An arginine in a loop of the AlpA family phage regulatory protein from Methylobacterium stood out at the binding site, where the starting nanobody met it with a salt bridge, a hydrogen bond and nonpolar side chains. All structures and binding effects described here came from computation, not from measurement.

Target sequence: MTILQSLPPDIARRRIIGTRDAAAYCGVSEKTFRRMQAAGTIPEPLKLSIRKLGWRIGDLLDWQDCRQTGRAWKDCQGVNAASTPA

Starting nanobody: QVQLQESGGGLVQAGGSLRLSCAASGGTFSNSIMGWFRQAPGKEREFVAASDGIGGSPYYADSVRGRFTISRDNAKNTVYLEMNSLKPEDTAVYYCAADANGVPGSSSLEIKFFWGQGTQVTVSS

Predicted structure:
């Protein structure tokens, strides 16, 4: 059992990982991940500093769940207009 | 290398207040989840409160919501737990925890915490 299983999901989902780790988390190369970012087909990153991006693990999980349904990411998220992340 | 040092525990009467501090050294935790857990004798360690480090609202266990406040000072690498309206059931060893997301190449799908040694809080009836 990992400590993650003891942490409430709402806060555990906020863990931040960088671009390389986010690509690996999604099962794609970093090059492919950057193309997906440019195309707007993955969650928007957070700017952690002027030169550093990060992704919430929870957003990447929602993206993976969305892909399993066959829907485009924009159709799953709805968060940009006032929806909450899943 | 990374060390978490809790302080501020002690004996207090029910209804009283305590402020716990946890100073982190040997790393940068400004974007890390930091939080507090507690363990009473004969019970499993349980979650108390967490701060996400990215500006989101703190998260609290239902048993402490409204009585406890977590805060952090990134300049000091320190997280705090203000405990008010303390009850005998709050008696436990309180542990500070910090996610090691400041370690390059942390590709684990799970949060890995560094833990402090714990500080005893005893609330007398």
């Amino acid at each position: 059992m990992t400590i993650l299983q003891s942490l409430p999901p709402d806060i555990a989902r906020r863990r931040i990982i960088g671009t390389r780790d986010a690509a690996a988390y999604c099962g794609v190369s970093e090059k492919t991940f950057r193309r997906m970012q440019a195309a707007g087909t993955i969650p928007e990153p957070l700017k952690l500093s002027i030169r550093k991006l990060g992704w919430r693990i929870g957003d990447l999980l929602d993206w993976q769940d969305c892909r399993q349904t066959g829907r485009a990411w924009k159709d799953c998220q709805g968060v940009n207009a006032a929806s909450t992340p899943a | 290398q990374v060390q978490l040092q809790e302080s501020g525990g002690g004996l207090v009467q029910a209804g009283g207040s305590l402020r716990l501090s946890c100073a982190a050294s040997g790393g940068t935790f400004s974007n890390s989840i930091m939080g507090w857990f507690r363990q009473a004798p004969g019970k499993e360690r349980e979650f108390v409160a967490a701060s996400d480090g990215i500006g989101g609202s703190p998260y609290y266990a239902d048993s402490v919501r409204g009585r406890f406040t977590i805060s952090r000072d990134n300049a000091k690498n320190t997280v705090y737990l203000e405990m008010n309206s303390l009850k005998p059931e709050d008696t436990a060893v309180y542990y500070c925890a910090a996610d090691a997301n400041g370690v390059p190449g942390s590709s684990s799908l799970e949060i890995k915490f560094f833990w402090g040694q714990g500080t005893q809080v005893t609330v007398s009836s």

That arginine was target R15, flanked by target R14 and a hydrophobic stretch including target I3, L7, P8 and I11. Below, residues not marked as the target's belong to the binder, and numbering is sequential along each chain rather than by an antibody scheme. Each candidate was made from, and compared with, the reference, meaning the best design up to that point.

## Candidate 1: D99W

D99 in CDR3 lay against target R15 and formed a salt bridge with it. With tryptophan there, predicted binding was far weaker. The complex could not be modelled reliably, perhaps because a bulky neutral ring had displaced the arginine's charge partner.

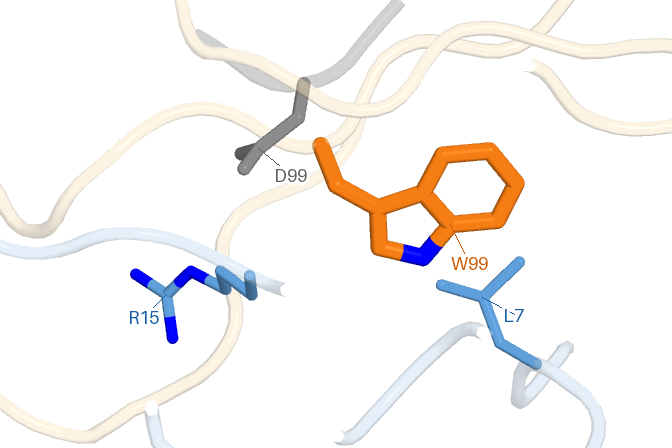
D99W beside target L7 and R15, with the old side chain gray, the new one orange and target residues blue. Throughout, dashed lines are the polar contacts of just the one model drawn; the description keeps to bonds found in a majority of the models.

## Candidate 2: E110T

E110 in CDR3 only grazed target R15. Its replacement by threonine left predicted binding about the same. T110 found no lasting partner, although I33 gained contact with target L7, suggesting that the glutamate had contributed little.

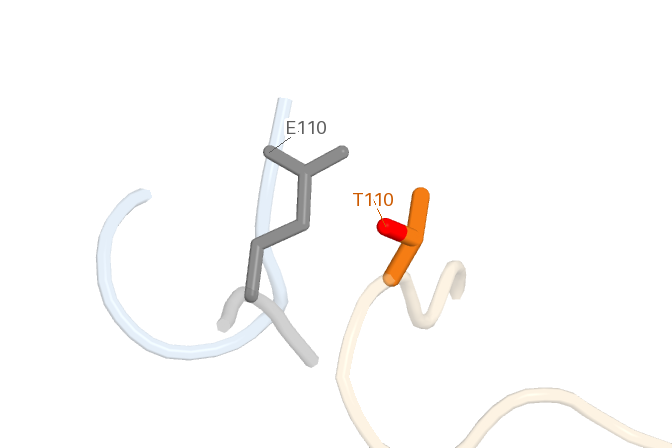
E110T, with the old binder overlaid on the new pose and no target residue near enough to draw.

## Candidate 3: E110V

Valine was next tried in place of E110, at the fringe of target R15. By the model, this candidate was about as likely to bind as the reference. V110 reached target L4, apparently to little benefit, and glutamate was retained.

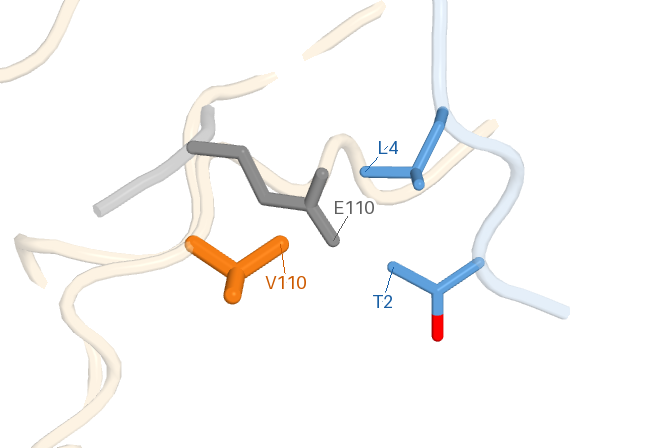
E110V with target T2 and L4.

## Candidate 4: S51G+D52Y+G105D

In CDR2, S51 brushed target I11 and D52 formed a salt bridge with target R14, while G105 in CDR3 had no consistent contact. The candidate was predicted to bind more weakly. Y52 lay against target I11, R14 and R15 and hydrogen-bonded to their backbone, whereas G51 and D105 hardly engaged the target. The binder shifted, gaining some contacts but separating A50 from target I11 and L109 from target Y25. Losing the salt bridge was a plausible cost, though no replacement was isolated.

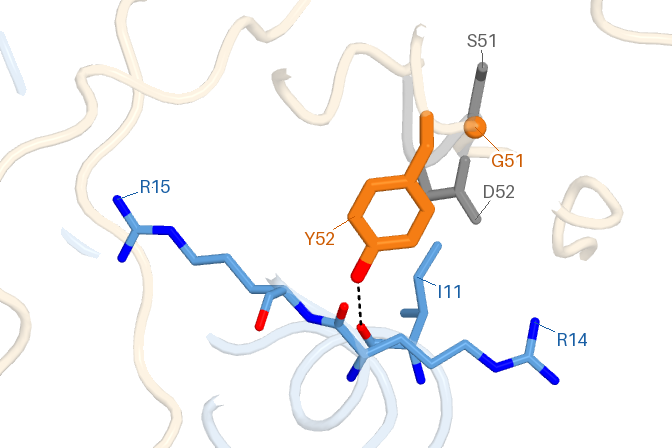
D52Y and S51G with target I11, R14 and R15, the old binder overlaid on the new pose.

## Candidate 5: I54L

I54 in CDR2 rested on target I16. Predicted binding was weaker with leucine. L54 touched the same residue and F37 gained contact with target S6, so the contacts did not explain the decline.

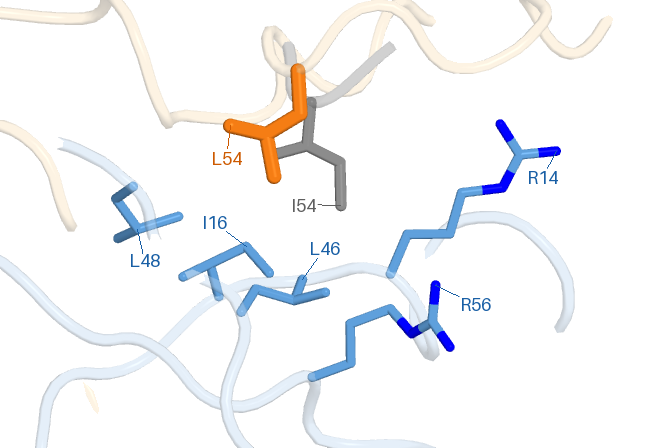
I54L with target R14, I16, L46, L48 and R56.

## Candidate 6: I54L+S106V+S108T

The same replacement beside target I16 was combined with two in CDR3, where S106 had no regular partner and S108 made a backbone hydrogen bond to target R15. Predicted binding was essentially unchanged, and the starting design remained the reference. T108 kept that bond and added hydrogen bonding to target D21, while V106 stayed unengaged. The new bonding may have offset the cost of leucine.

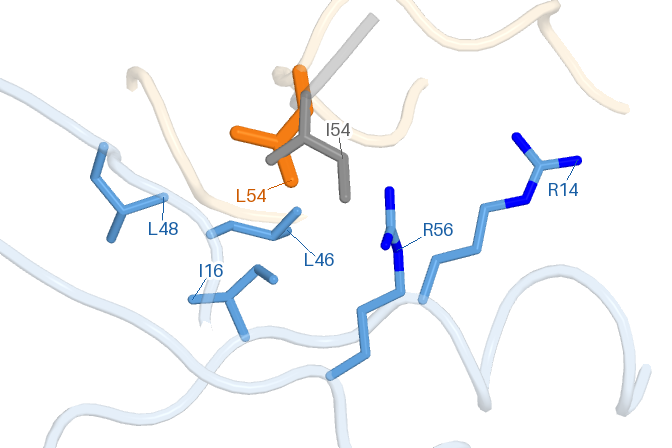
I54L among target residues including I16, L46 and L48.

## Candidate 7: I111F

I111 in CDR3 leaned on target R15. The phenylalanine candidate was predicted to bind more tightly and became the reference. F111 kept that contact and extended to target L4 and I57, and S108 gained a hydrogen bond to target D21. The larger ring probably covered hydrophobic surface that isoleucine could not reach.

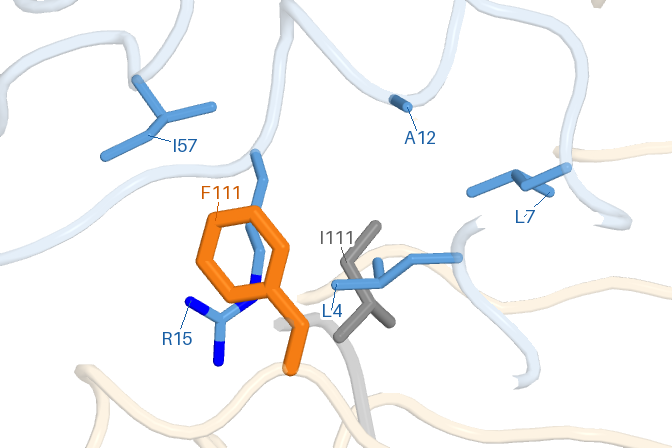
I111F with target L4, L7, A12, R15 and I57.

## Candidate 8: N31E

N31 in CDR1 sat against target L48. Glutamate made the nanobody less likely to bind, by the model. E31 nevertheless preserved that contact and added a salt bridge to target K52. The contacts offered no clear cause, although an ion pair does not always repay the cost of stripping water from its charges.

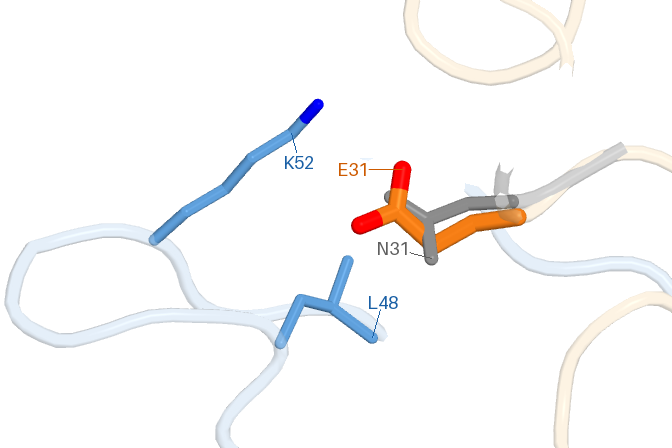
N31E with target L48 and K52.

## Candidate 9: N101I

N101 in CDR3 hydrogen-bonded to the backbone of target I16. With isoleucine, the nanobody was predicted to bind more weakly. I101 made nonpolar contact with target I16 and I17, which seemingly did not compensate for the lost polar interaction.

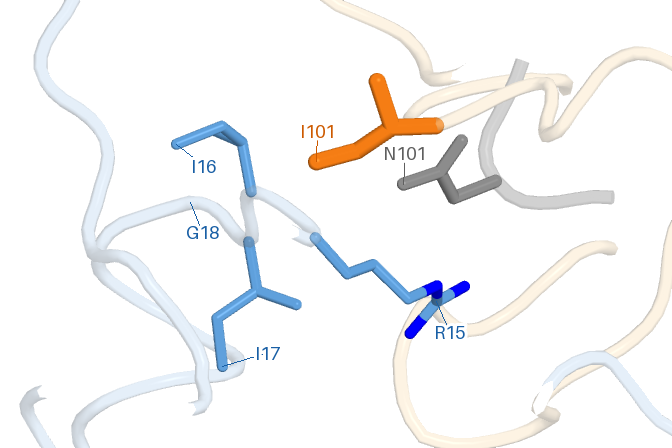
N101I with target R15, I16, I17 and G18.

## Candidate 10: D52E

D52, the salt-bridge partner of target R14, was lengthened by one methylene group. Weaker predicted binding followed. E52 kept that bridge and formed another with target R56, so charge pairing alone did not account for the result. The longer, more flexible side chain may have fitted less well.

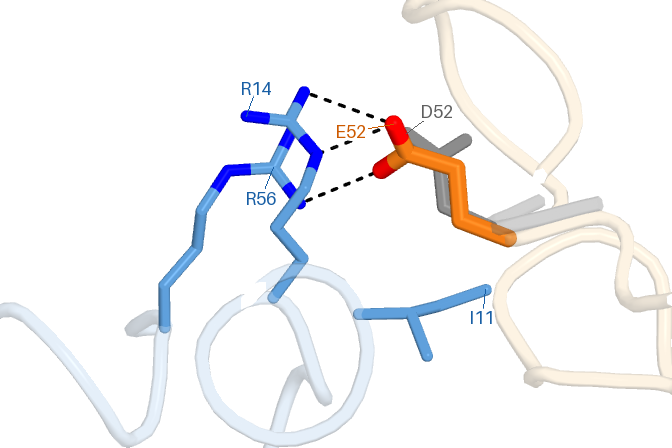
D52E with target I11, R14 and R56.

## Candidate 11: D52H

Histidine then replaced the same aspartate against target R14. By the model, this candidate was far less likely to bind, and no dependable binding arrangement emerged. A mostly neutral ring presumably could not balance the arginine. Together with the glutamate and tyrosine candidates, this suggested that position 52 suited a short acidic side chain.

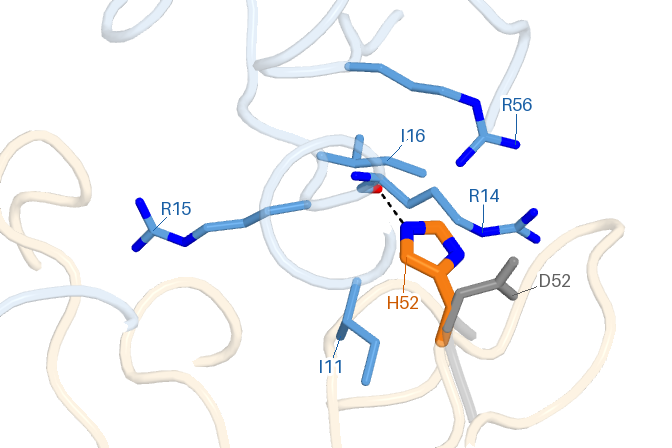
D52H with target I11, R14, R15, I16 and R56.

## Candidate 12: G56D+N101D+F113M

G56 in CDR2 scarcely reached target R14, N101 bonded to the backbone of target I16, and F113 in CDR3 covered target I3 and L7. Predicted binding was far stronger, and all three replacements joined I111F in the reference.

D56 formed a salt bridge with target R14, and D101 formed one with target R15 despite lying near the like charge of target D21. M113 lay along target T2, I3, S6 and L7, with a main-chain hydrogen bond to target M1. Elsewhere, D52 added a bridge to target R56, N31 moved from target L48 to target R15 and I16, and S57 and S108 lost their backbone bonds to the arginines. Fuller charge pairing and a closer fit to the target's N terminus were both plausible causes, but the gain could not be assigned to one replacement.

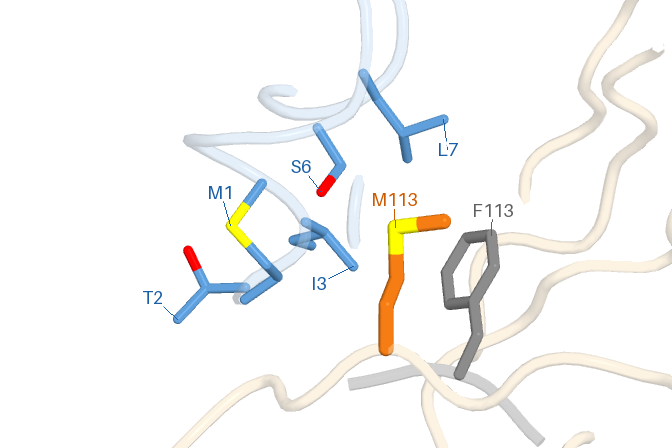
F113M with target M1, T2, I3, S6 and L7.

## Candidate 13: S51I+S108G+L109Y

S51 skimmed target I11, S108 hydrogen-bonded to target D21, and L109 nestled against target D21, A24 and Y25. This combination was predicted to bind more weakly. I51 remained peripheral, and G108 bonded to target D21 through its backbone. Y109 contacted target L4, Y25, I57 and L61, while F111 lost its contact with target Y25. The tyrosine may have competed with F111 for space, although the other replacements could also have been responsible.

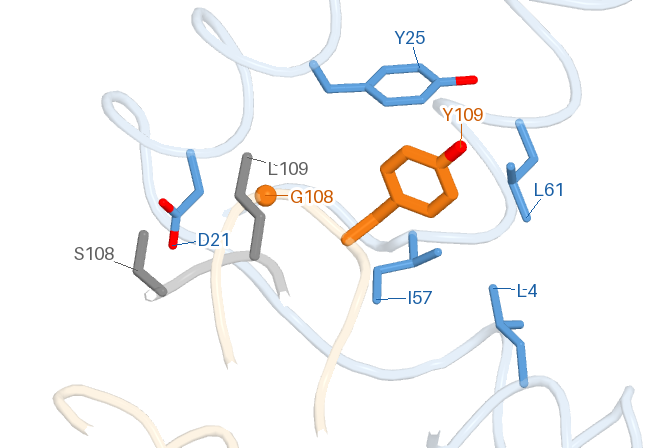
L109Y and S108G with target L4, D21, Y25, I57 and L61, the old binder overlaid on the new pose.

## Candidate 14: S57R

S57 in CDR2 made only glancing contact with target I11 and R14. Arginine made no appreciable difference to predicted binding and was not kept. R57 lay against target R14, where added contact and repulsion between positive charges may have cancelled.

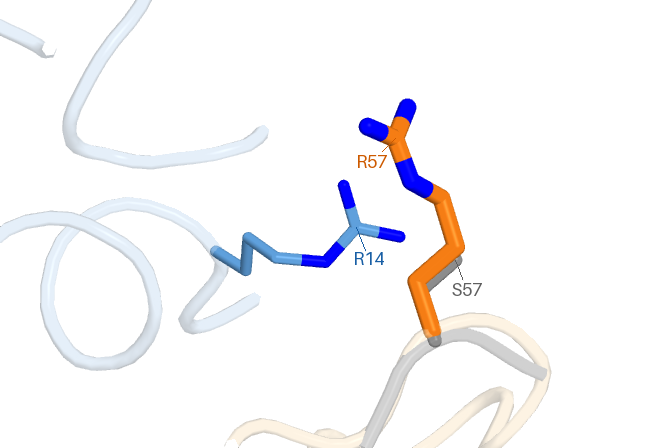
S57R with target R14.

## Candidate 15: A100S+D101V+M113W

A100 lay at the edge of target R15, D101 formed a salt bridge with that arginine, and M113 followed the target's N terminus. The resulting nanobody was predicted to bind far more weakly, and it sat differently on the target. S100 stayed marginal, V101 traded the bridge for contact with target I17, and W113 touched only target I3 and L7, without the bond to target M1. As with N101I, a nonpolar residue at 101 may have been costly, but its effect could not be separated from that of the bulky tryptophan or the serine.

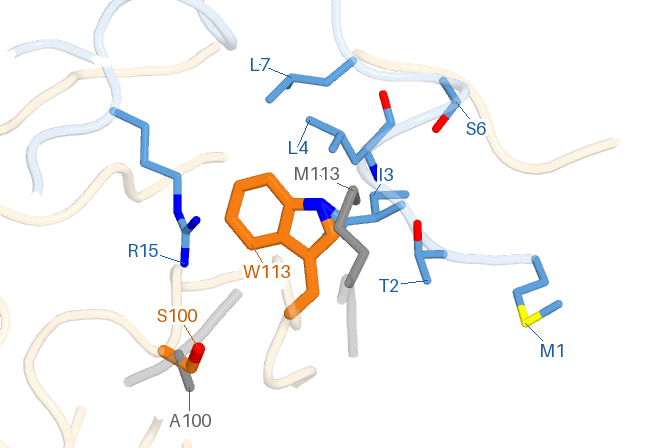
M113W and A100S with target residues including M1, I3, L7 and R15.

## Candidate 16: D99E

D99 now touched target I3 as well as pairing with target R15. Glutamate left the nanobody far less likely to bind, by the model, with no trustworthy placement on the target. Since charge was conserved, this result and D99W together implied that the position tolerated little extra length or bulk.

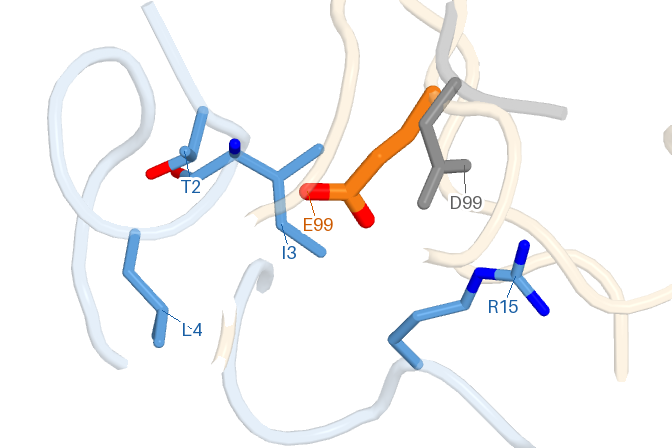
D99E, overlaid on the earlier design's pose, with target T2, I3, L4 and R15.

## Candidate 17: M113L

M113 contacted target T2, I3, S6 and L7 and shared a main-chain hydrogen bond with target M1. Predicted binding held about level with leucine, and methionine was retained. L113 kept only the hydrogen bond, which suggested that the methionine's side-chain contacts were dispensable.

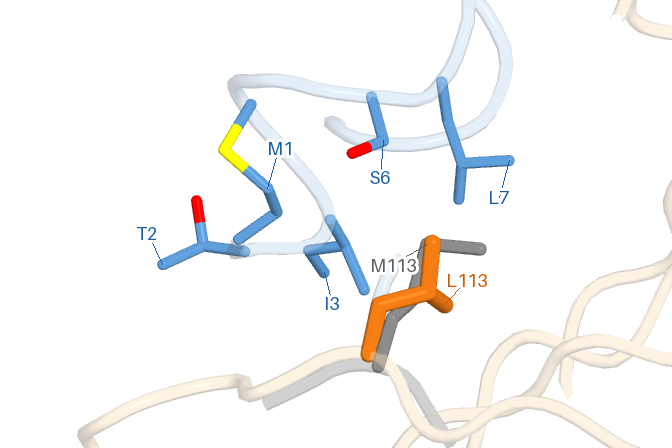
M113L with target M1, T2, I3, S6 and L7.

## Candidate 18: S108R

S108, hydrogen-bonded to target D21, was replaced by arginine. The candidate was predicted to bind about as tightly as the reference and was not adopted. R108 formed a salt bridge with target D21 but also lay against the positively charged target R20, which may have negated the benefit.

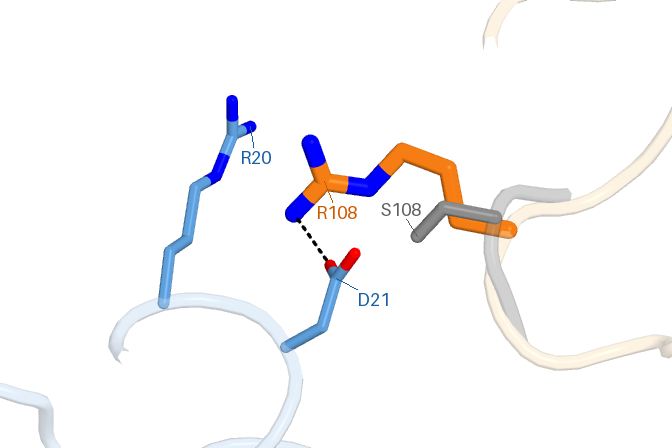
S108R with target R20 and D21.

## Final design

The best design overall was candidate 12, which carried G56D+N101D+I111F+F113M relative to the start. It was predicted to bind far more tightly than the starting nanobody, and its interface was modelled with confidence.

Final sequence: QVQLQESGGGLVQAGGSLRLSCAASGGTFSNSIMGWFRQAPGKEREFVAASDGIGDSPYYADSVRGRFTISRDNAKNTVYLEMNSLKPEDTAVYYCAADADGVPGSSSLEFKMFWGQGTQVTVSS

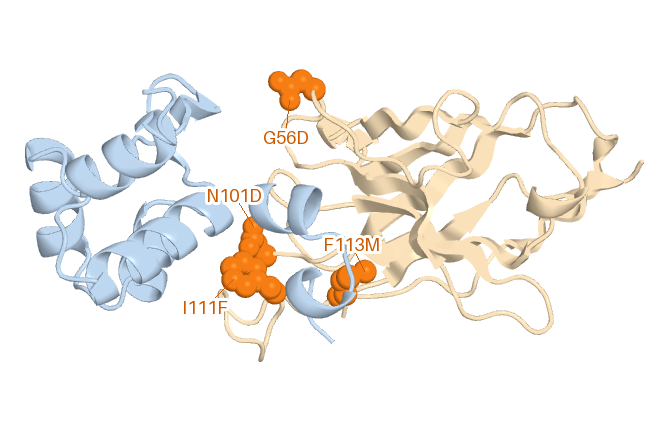
The whole final complex, with the target pale blue, the binder pale orange and side chains that differ from the start as orange spheres.

## What the predictions favored

The predictions favored aspartates around the target's adjacent arginines: D52 and D56 at target R14, and D99 and D101 at target R15. The evidence was clearest at positions 52 and 99, where even glutamate weakened predicted binding. D56 and D101 were introduced only as part of a combination.

Nonpolar contacts surrounded these charges. I33, F37, F47, A50 and Y59 covered the patch formed by target L7, P8 and I11, while I54 met target I16 and L109 met target Y25. Phenylalanine was favored over isoleucine at 111, where it reached target I57. At 113, methionine and leucine served about equally, both with a main-chain bond to target M1. Positions 57, 108 and 110 tolerated the single replacements tried, without gain.

The predictions argued against longer or ring-bearing side chains at 52 and 99, branched nonpolar residues at 101, glutamate at 31 and leucine alone at 54. Extra salt bridges did not by themselves improve predicted binding, and the favored arrangement was short acids fitted to the arginines within a well-covered hydrophobic surface.